# Side-chain chemistry at a nanobody interface with high-potential iron-sulfur protein

A surface made largely of loops and helix, where small apolar side chains lie among hydroxyl groups and scattered charges, poses a double problem. A binder must cover the apolar groups while supplying partners for the polar atoms it shields from water. The site considered here, on a bacterial high-potential iron-sulfur protein, is of this kind, and the binder is a nanobody (VHH). All structures and outcomes are model predictions, untested by experiment.

Target sequence: MTKHTADTNRRRFIKLTVTGLAAAPLANAMFSGSAEAADMVSESEPTAVALKYKMDATKAPERKDKSAFCNNCSLYTGKPGDANGPCTVFGGKLVSSKGWCASWVKKA

Starting nanobody: QVQLVESGGGMVQPGGSLRLSCAASGFTIGNTRHSWVRRAPGKGPEWVSTIKDDGGDTSYADSVKGRFTISRDNAKNTLYLQMNSLKPEDTALYYCTALRYETYYGIPEVYLYWGQGTQVTVSS

In silico complex, binder last:
């Protein structure tokens, strides 16, 4: 998707969390164990608001590619036939497979 | 180290104006998605405005259209939100965000970064 430029290429990534409203607890939820049910992303939570996530992609005003859904996004880790599946930008929380957000990247 | 630092908030009377700044460090802001999100006291987050692509494709929440303008200055690595005709309901903590595609030890990842926020208070 996004290419790094030749002039600034090969940066070592260091994840730096500048905490806004909801950044801190996501990693702990992912490591809580197998008995915990995965939470659905709310359209009103901070990351969903920032990325304009919609559970129904047809209601996403910034969506220009009408074939773009969570189920064909490279960040989606659920099965295409499932109603919901985990998404990495939401820390593994479940998104609607027919949803969309502004971080959508076509699955290669 | 990646940082977003908001500034320019303050107290202003209704009808007044403020210009918020969001200085980015540790990365270059061009050609990425940036948003302003606000949180009023006791309320959940509210999307305000987005700028994306190098051509300045912008969008606004209905509650701020015609009054707020998002912009960026790539030479200063800084985002702006010009806020005019401010109303008491615009009182909130304003955050800027950046959507970044990163490589972490050879593994590509996508992250949404947040600043710490700058307070805007609109009251008589």
């Amino acid at each position: 998707m996004t290419k790094h430029t030749a002039d600034t290429n090969r940066r070592r990534f260091i994840k730096l969390t500048v905490t806004g409203l909801a950044a801190a607890p996501l990693a702990n939820a992912m490591f809580s164990g197998s008995a915990e049910a995965a939470d659905m992303v709310s359209e009103s939570e901070p990351t969903a608001v920032a990325l304009k996530y919609k559970m129904d992609a047809t209601k996403a005003p910034e969506r220009k590619d009408k074939s773009a859904f969570c189920n064909n996004c490279s960040l989606y880790t659920g099965k295409p036939g499932d109603a919901n599946g985990p998404c990495t930008v939401f820390g593994g929380k479940l998104v609607s497979s027919k949803g969309w957000c502004a971080s959508w990247v076509k699955k290669a | 180290q990646v940082q977003l630092v908001e500034s320019g908030g303050g107290m202003v009377q209704p009808g007044g104006s403020l210009r918020l700044s969001c200085a980015a460090s540790g990365f270059t802001i061009g050609n990425t998605r940036h948003s302003w999100v606000r949180r009023a006291p006791g309320k959940g987050p509210e999307w305000v405005s987005t700028i994306k692509d190098d051509g300045g494709d912008t969008s606004y929440a209905d509650s701020v259209k015609g009054r707020f303008t998002i912009s960026r200055d790539n030479a200063k690595n800084t985002l702006y939100l010009q806020m005019n005709s401010l109303k008491p309901e615009d009182t909130a903590l304003y955050y800027c965000t950046a959507l970044r595609y990163e490589t972490y030890y050879g593994i590509p990842e996508v992250y949404l970064y947040w600043g710490q926020g700058t307070q805007v208070t609109v009251s008589s």

Residues are numbered sequentially along each chain, without an antibody numbering scheme. Each mutant is made from, and compared with, the best design so far, called the incumbent. The first incumbent is the starting nanobody, which the model cannot place on the target with confidence.

## 1. V110M

Val110, in the binder's CDR3 loop, becomes the longer, more flexible methionine; the valine has no assignable contacts. The mutant scores below the incumbent and is discarded. Its placement is also uncertain, so no contact explains the difference.

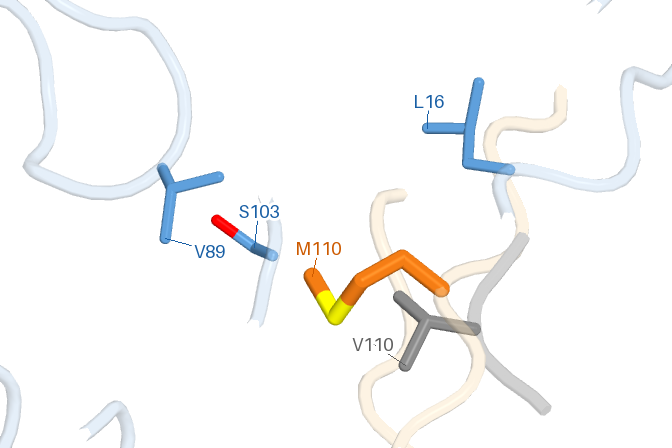
V110M near target Leu16, Val89 and Ser103, with the old binder laid onto the new pose; the old side chain is gray, the new one orange and target residues blue. Each close-up shows one of several predicted models, with close polar atoms joined by dashes; some don't hold up in repeat predictions, and the text doesn't count them.

## 2. Y111I and L112V

Two CDR3 residues without established partners change together, Tyr111 to isoleucine and Leu112 to valine. Predicted binding is weaker, and neither mutation is kept. No reliable complex emerges, and the cost cannot be divided between them.

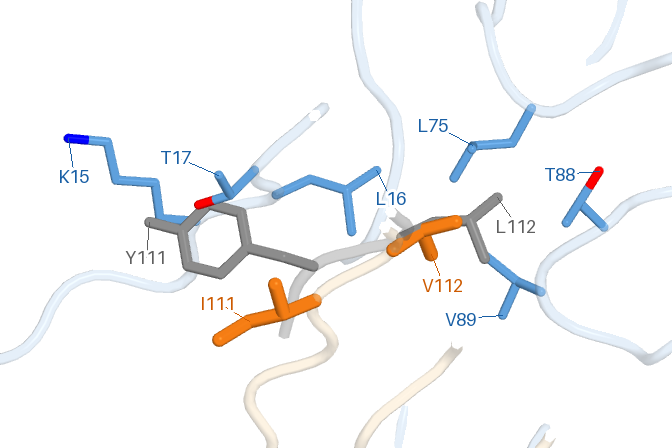
Y111I and L112V near target Leu16, Leu75, Thr88 and Val89, with the old binder laid onto the new pose.

## 3. K52Y

The binder's Lys52, in CDR2 and likewise without defined contacts, becomes tyrosine. Predicted affinity increases greatly, and this mutant becomes the incumbent.

The model now settles on a pose, in which Tyr52 lies against target Glu62 and hydrogen bonds to it. Lysine might seem the natural partner for a glutamate, but it is flexible and costly to desolvate. Tyrosine plausibly does better by presenting its donor on a rigid ring that also supplies packing surface.

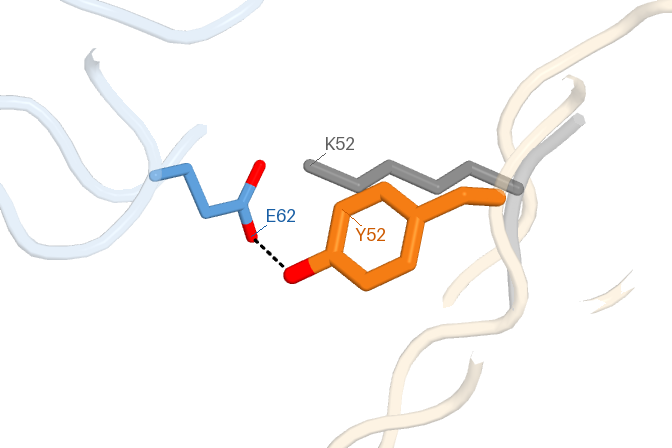
K52Y beside target Glu62, with the old binder laid onto the new pose.

## 4. E109H

Histidine replaces Glu109, a CDR3 residue with no persistent target contact. Predicted binding is essentially unchanged, and the incumbent stays. The pose moves, but histidine finds no lasting partner either, suggesting that the negative charge here matters little.

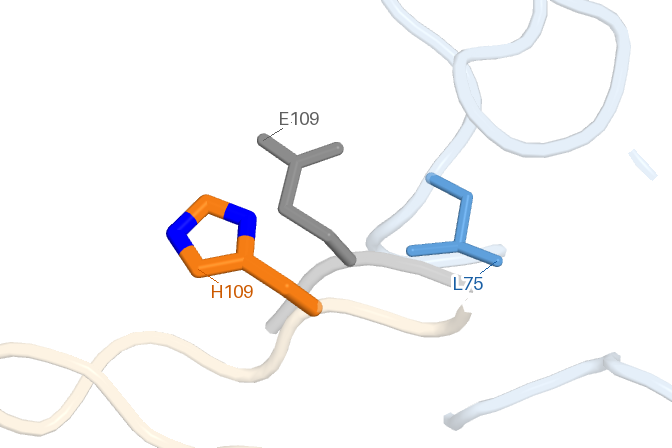
E109H shown with target Leu75.

## 5. R33Y

Arg33 in CDR1 becomes tyrosine. On the target, the arginine forms a salt bridge with Glu62, hydrogen bonds to the Ala50 backbone and rests against Ala102. The calculation strongly disfavors the mutant, so arginine is retained.

The binder can no longer be placed reliably. Tyrosine has neither the charge nor the spread of donors of a guanidinium group, and probably cannot serve a carboxylate and a backbone carbonyl together.

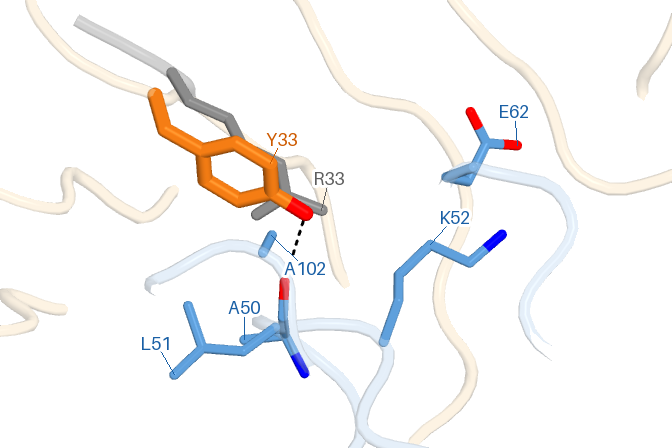
R33Y among target Ala50, Leu51, Lys52, Glu62 and Ala102.

## 6. V110G

The binder's Val110, now in contact with target Leu75 and Ser103, is reduced to glycine. The mutant scores above the incumbent and replaces it, carrying K52Y and V110G forward.

In a shifted pose, the Gly110 backbone hydrogen bonds to target Thr88. Binder Tyr101 gains contact with target Leu75 and moves its hydrogen bond from the backbone of target Ala102 to that of Ser103, while framework Trp47 meets target Val49. In exchange, binder Tyr52 stops packing against target Glu62, and binder Asp54 loses a salt bridge to target Lys64. Glycine's small size and backbone freedom may let CDR3 settle in a way that outweighs these losses.

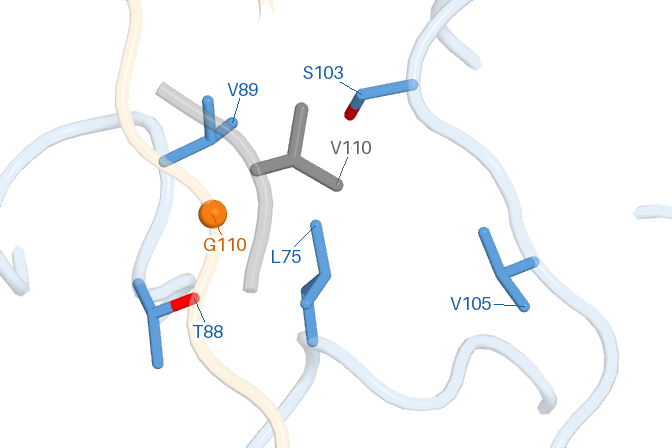
V110G with target Leu75, Thr88, Val89, Ser103 and Val105.

## 7. Y101G

Glycine replaces CDR3 Tyr101, which covers target Leu75 and Val105 and hydrogen bonds to the backbone of target Ser103. By the model, this mutant is far less likely to bind, and it is dropped. No dependable pose remains, probably because removing the side chain takes away both the apolar cover and its polar anchor.

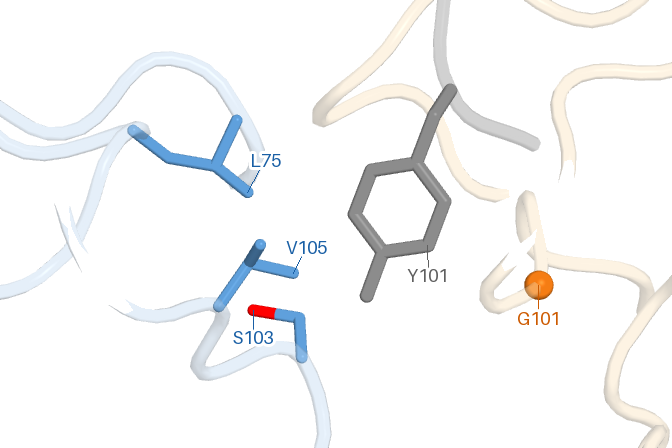
Y101G laid onto the earlier pose, with target Leu75, Ser103 and Val105.

## 8. R33L

The binder's Arg33, which in the current pose touches target Ala102 and hydrogen bonds to its backbone, becomes leucine. Predicted affinity decreases sharply, leaving the incumbent in place. The complex is now poorly defined. Leucine offers hydrocarbon but no side-chain donor, which suggests that packing alone is insufficient here.

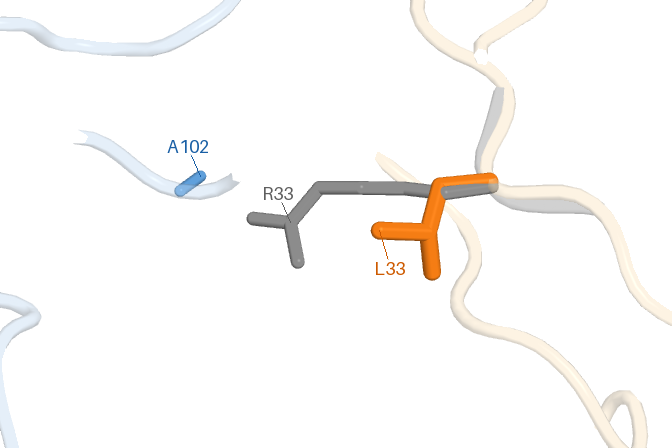
R33L laid onto the earlier pose, beside target Ala102.

## 9. R33S

The same arginine, the partner of target Ala102, is changed to the small, polar serine. This mutant scores far below the incumbent and is set aside. The model again finds no convincing placement. Serine can donate a hydrogen bond, but it is uncharged and presumably too short to reach the target backbone.

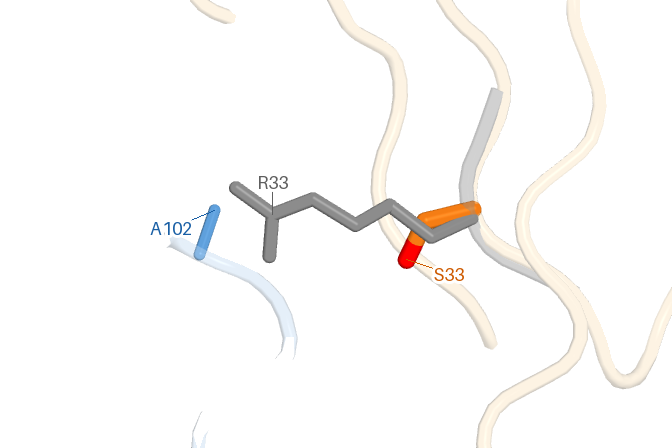
R33S laid onto the earlier pose, beside target Ala102.

## 10. G110H

Histidine is introduced at binder Gly110, whose backbone bonds to target Thr88. Predicted binding is much weaker, so glycine stays. With no trustworthy pose, the cause can only be inferred: a bulky ring may prevent the loop conformation or close approach that glycine allows.

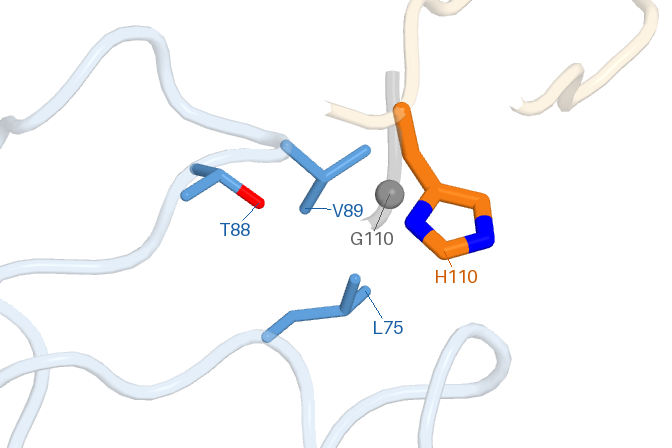
G110H with target Leu75, Thr88 and Val89.

## 11. Y101E

Glutamate replaces binder Tyr101, the residue spanning target Leu75, Val105 and the Ser103 backbone. The mutation is heavily disfavored by the calculation and is not kept. The binder's position becomes uncertain. A carboxylate is a poor match for apolar side chains and cannot donate to a backbone carbonyl, so this result, like that for glycine, points to a need for the phenol group.

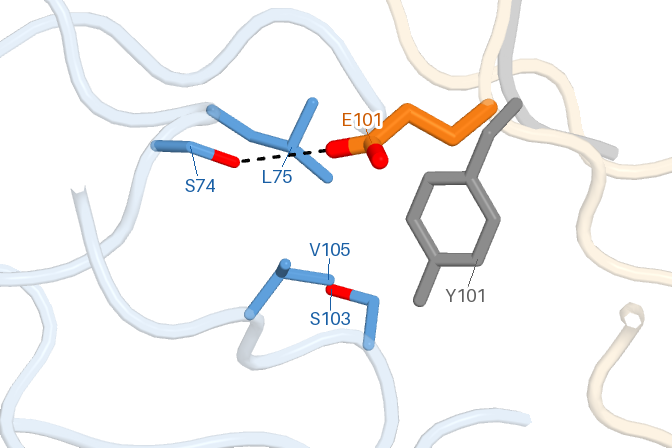
Y101E with target Ser74, Leu75, Ser103 and Val105.

## 12. Y111T

Tyr111 in CDR3, which only grazes target Val89, becomes threonine. The model finds the mutant more likely to bind, and Y111T joins K52Y and V110G in the incumbent.

The pose shifts, yet Thr111 has the same marginal contact with Val89, so the contacts do not explain the gain. A compact, β-branched residue may suit the local loop shape better.

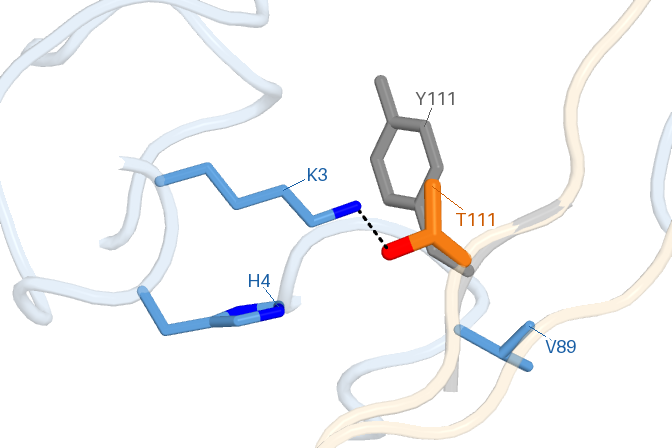
Y111T near target Lys3, His4 and Val89, with the old binder laid onto the new pose.

## 13. T111A

The binder's new Thr111, at the fringe of target Val89, is trimmed to alanine. Predicted affinity decreases, and threonine is retained. Alanine still brushes Val89 in an altered pose. Smallness alone therefore seems not to be the advantage, and threonine's branching or hydroxyl may help shape the loop. The earlier isoleucine cannot distinguish these possibilities, since it came with another mutation.

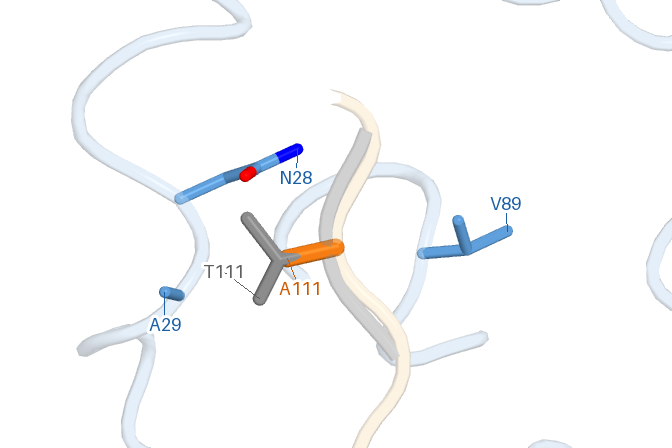
T111A near target Asn28, Ala29 and Val89, with the old binder laid onto the new pose.

## 14. R33L and E102Q

Binder Arg33, still bonded to the backbone of target Ala102, becomes leucine, while binder Glu102, a CDR3 residue without a stable partner, becomes glutamine. The pair scores far below the incumbent and is discarded. No secure pose is found. R33L alone had a similar effect and could account for the loss, leaving the effect of E102Q unknown.

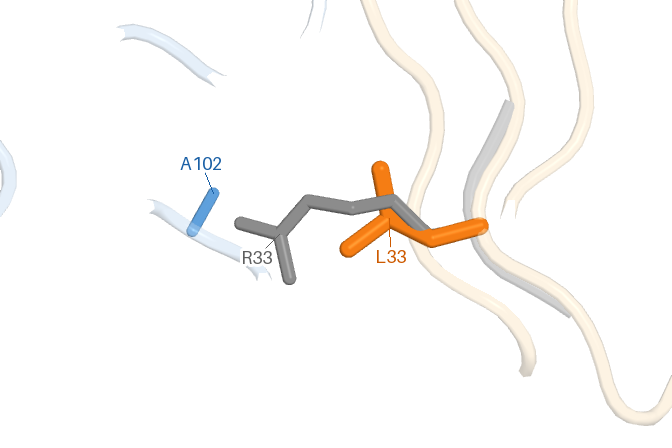
R33L laid onto the earlier pose, with target Ala102.

## 15. E109N

Binder Glu109, which by now lies against target Thr88, becomes asparagine. The mutant scores about level with the incumbent, which is kept. As the pose adjusts, Asn109 hydrogen bonds to Thr88. A new hydrogen bond need not bring a net gain, perhaps because both partners give up bonds to water to form it.

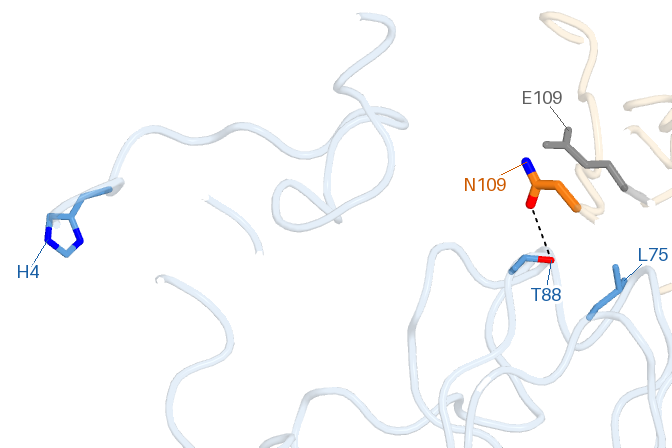
E109N with target His4, Leu75 and Thr88.

## 16. L99T and E109W

In CDR3, Leu99 becomes threonine and Glu109 becomes tryptophan; the original residues contact target Ser103 and Thr88, respectively. Predicted binding is far weaker, and neither mutation is carried forward.

Thr99 hydrogen bonds to target Ser103, and Trp109 lies against target Pro25 and Thr88. In the shifted pose, binder Arg33 and Ser35 gain hydrogen bonds to the backbones of target Trp104 and Ala50, respectively, and binder Trp47 meets target Glu62. However, binder Tyr52 loses its hydrogen bond to Glu62. That loss, or the removal of leucine's apolar bulk, may outweigh the additions, but neither mutation can be singled out.

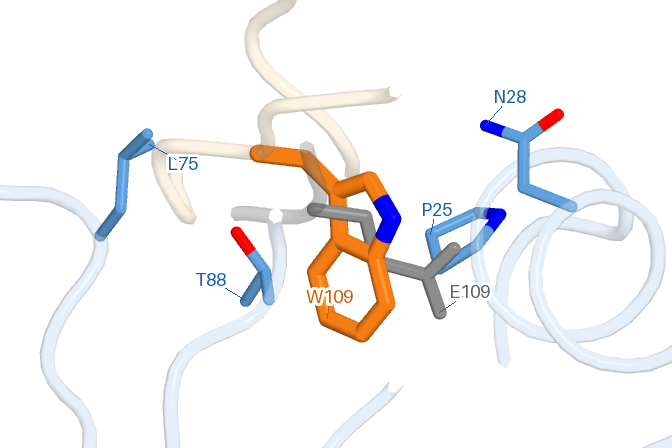
E109W near target Pro25, Asn28, Leu75 and Thr88, with the old binder laid onto the new pose.

## 17. G110M

Methionine replaces binder Gly110, the backbone partner of target Thr88. Predicted affinity decreases steeply, and the incumbent stands.

The pose changes, with Met110 lying across target Leu75, Ser103 and Val105, while binder Tyr101 loses its contacts with those same residues. Methionine appears to compete with the tyrosine for one patch. Valine also occupied part of that patch, which may be why its removal helped.

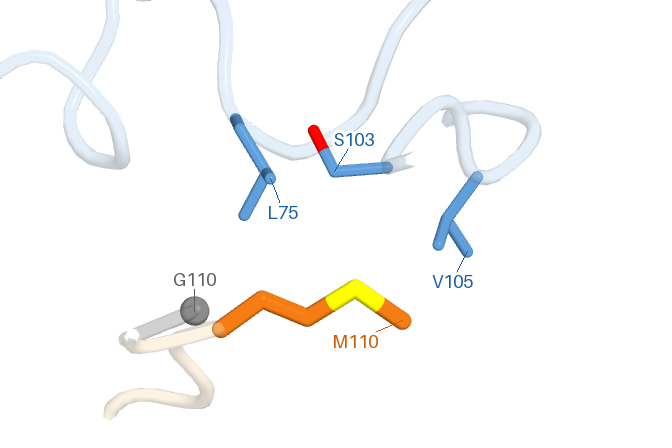
G110M near target Leu75, Ser103 and Val105, with the old binder laid onto the new pose.

## 18. R33L

Leucine replaces binder Arg33 as the sole mutation in the Thr111 background, where arginine contacts target Ala102 and bonds to its backbone. By the model, binding is much less likely, and arginine remains. The pose is again unresolved, consistent with a need for a long hydrogen-bond donor and showing that the loss occurs without E102Q.

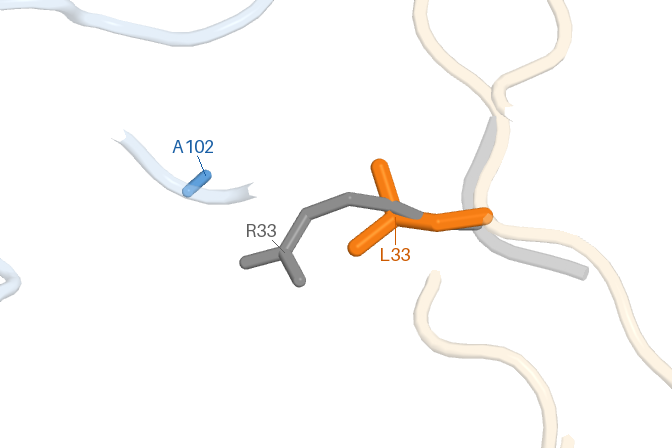
R33L and target Ala102, with the mutant laid onto the earlier pose.

## 19. I107T and P108L

In CDR3, Ile107 becomes threonine and Pro108 becomes leucine. The isoleucine has no consistent target contact, and the proline only skims target Ser74, Leu75 and Thr88. The calculation favors this mutant, which becomes the incumbent.

The pose shifts and Leu108 packs against target Leu75 and Val105, while Thr107 remains without a steady partner. Fuller cover of the apolar patch is a plausible cause, although removing proline's constraint or an unengaged hydrophobic side chain could contribute. The two mutations are not tested separately.

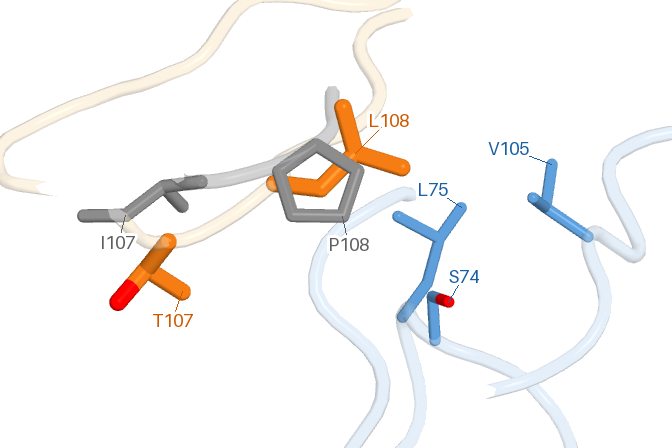
I107T and P108L with target Ser74, Leu75 and Val105.

## The final design and what the target favors

The best design overall carries K52Y, I107T, P108L, V110G and Y111T. It scores far above the starting nanobody, and its interface is predicted with confidence.

Final sequence: QVQLVESGGGMVQPGGSLRLSCAASGFTIGNTRHSWVRRAPGKGPEWVSTIYDDGGDTSYADSVKGRFTISRDNAKNTLYLQMNSLKPEDTALYYCTALRYETYYGTLEGTLYWGQGTQVTVSS

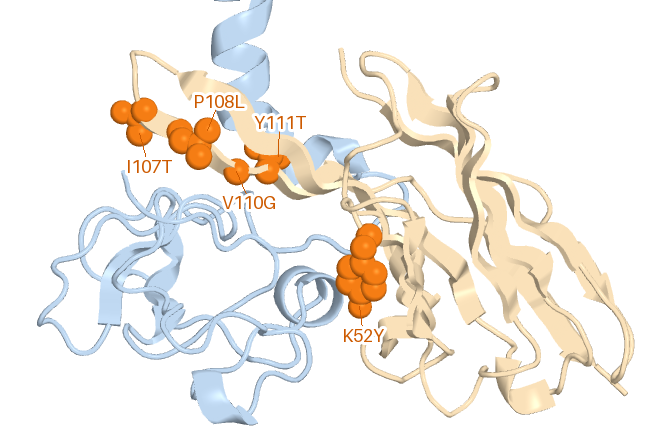
The whole final complex, with the target pale blue, the binder pale orange and side chains that differ from the start as orange spheres.

Around target Glu62, the predictions favor hydrogen-bond donors with reach. In the final complex, binder Arg33 forms a salt bridge with that glutamate, bonds to the backbone of target Ala50 and lies against target Leu51 and Ala102. Binder Tyr52 both packs against Glu62 and hydrogen bonds to it.

Over target Leu75 and Val105, they favor aromatic and aliphatic cover: tyrosine at binder position 101, anchored to the backbone of target Ser103, and leucine at 108, introduced together with threonine at 107. Glycine is preferred at 110, where the backbone bonds to target Thr88, and threonine is preferred to tyrosine or alanine at 111. Position 109 is more permissive, accepting histidine or asparagine with little change.

The target helix from Pro46 to Leu51 is covered by framework Val37, Pro45 and Trp114 and by CDR3 Leu99 and Leu112. Binder Trp47 and Tyr104 meet target Lys52 and Phe13, respectively. These roles rest on the modelled structure, since none of these binder residues is mutated alone.

The predictions disfavor replacing binder Arg33 with tyrosine, leucine or serine, exchanging Tyr101 for glycine or glutamate, and adding bulk at 110. They also caution against new contacts that come at the expense of those made by Tyr101, or of the hydrogen bond from Tyr52.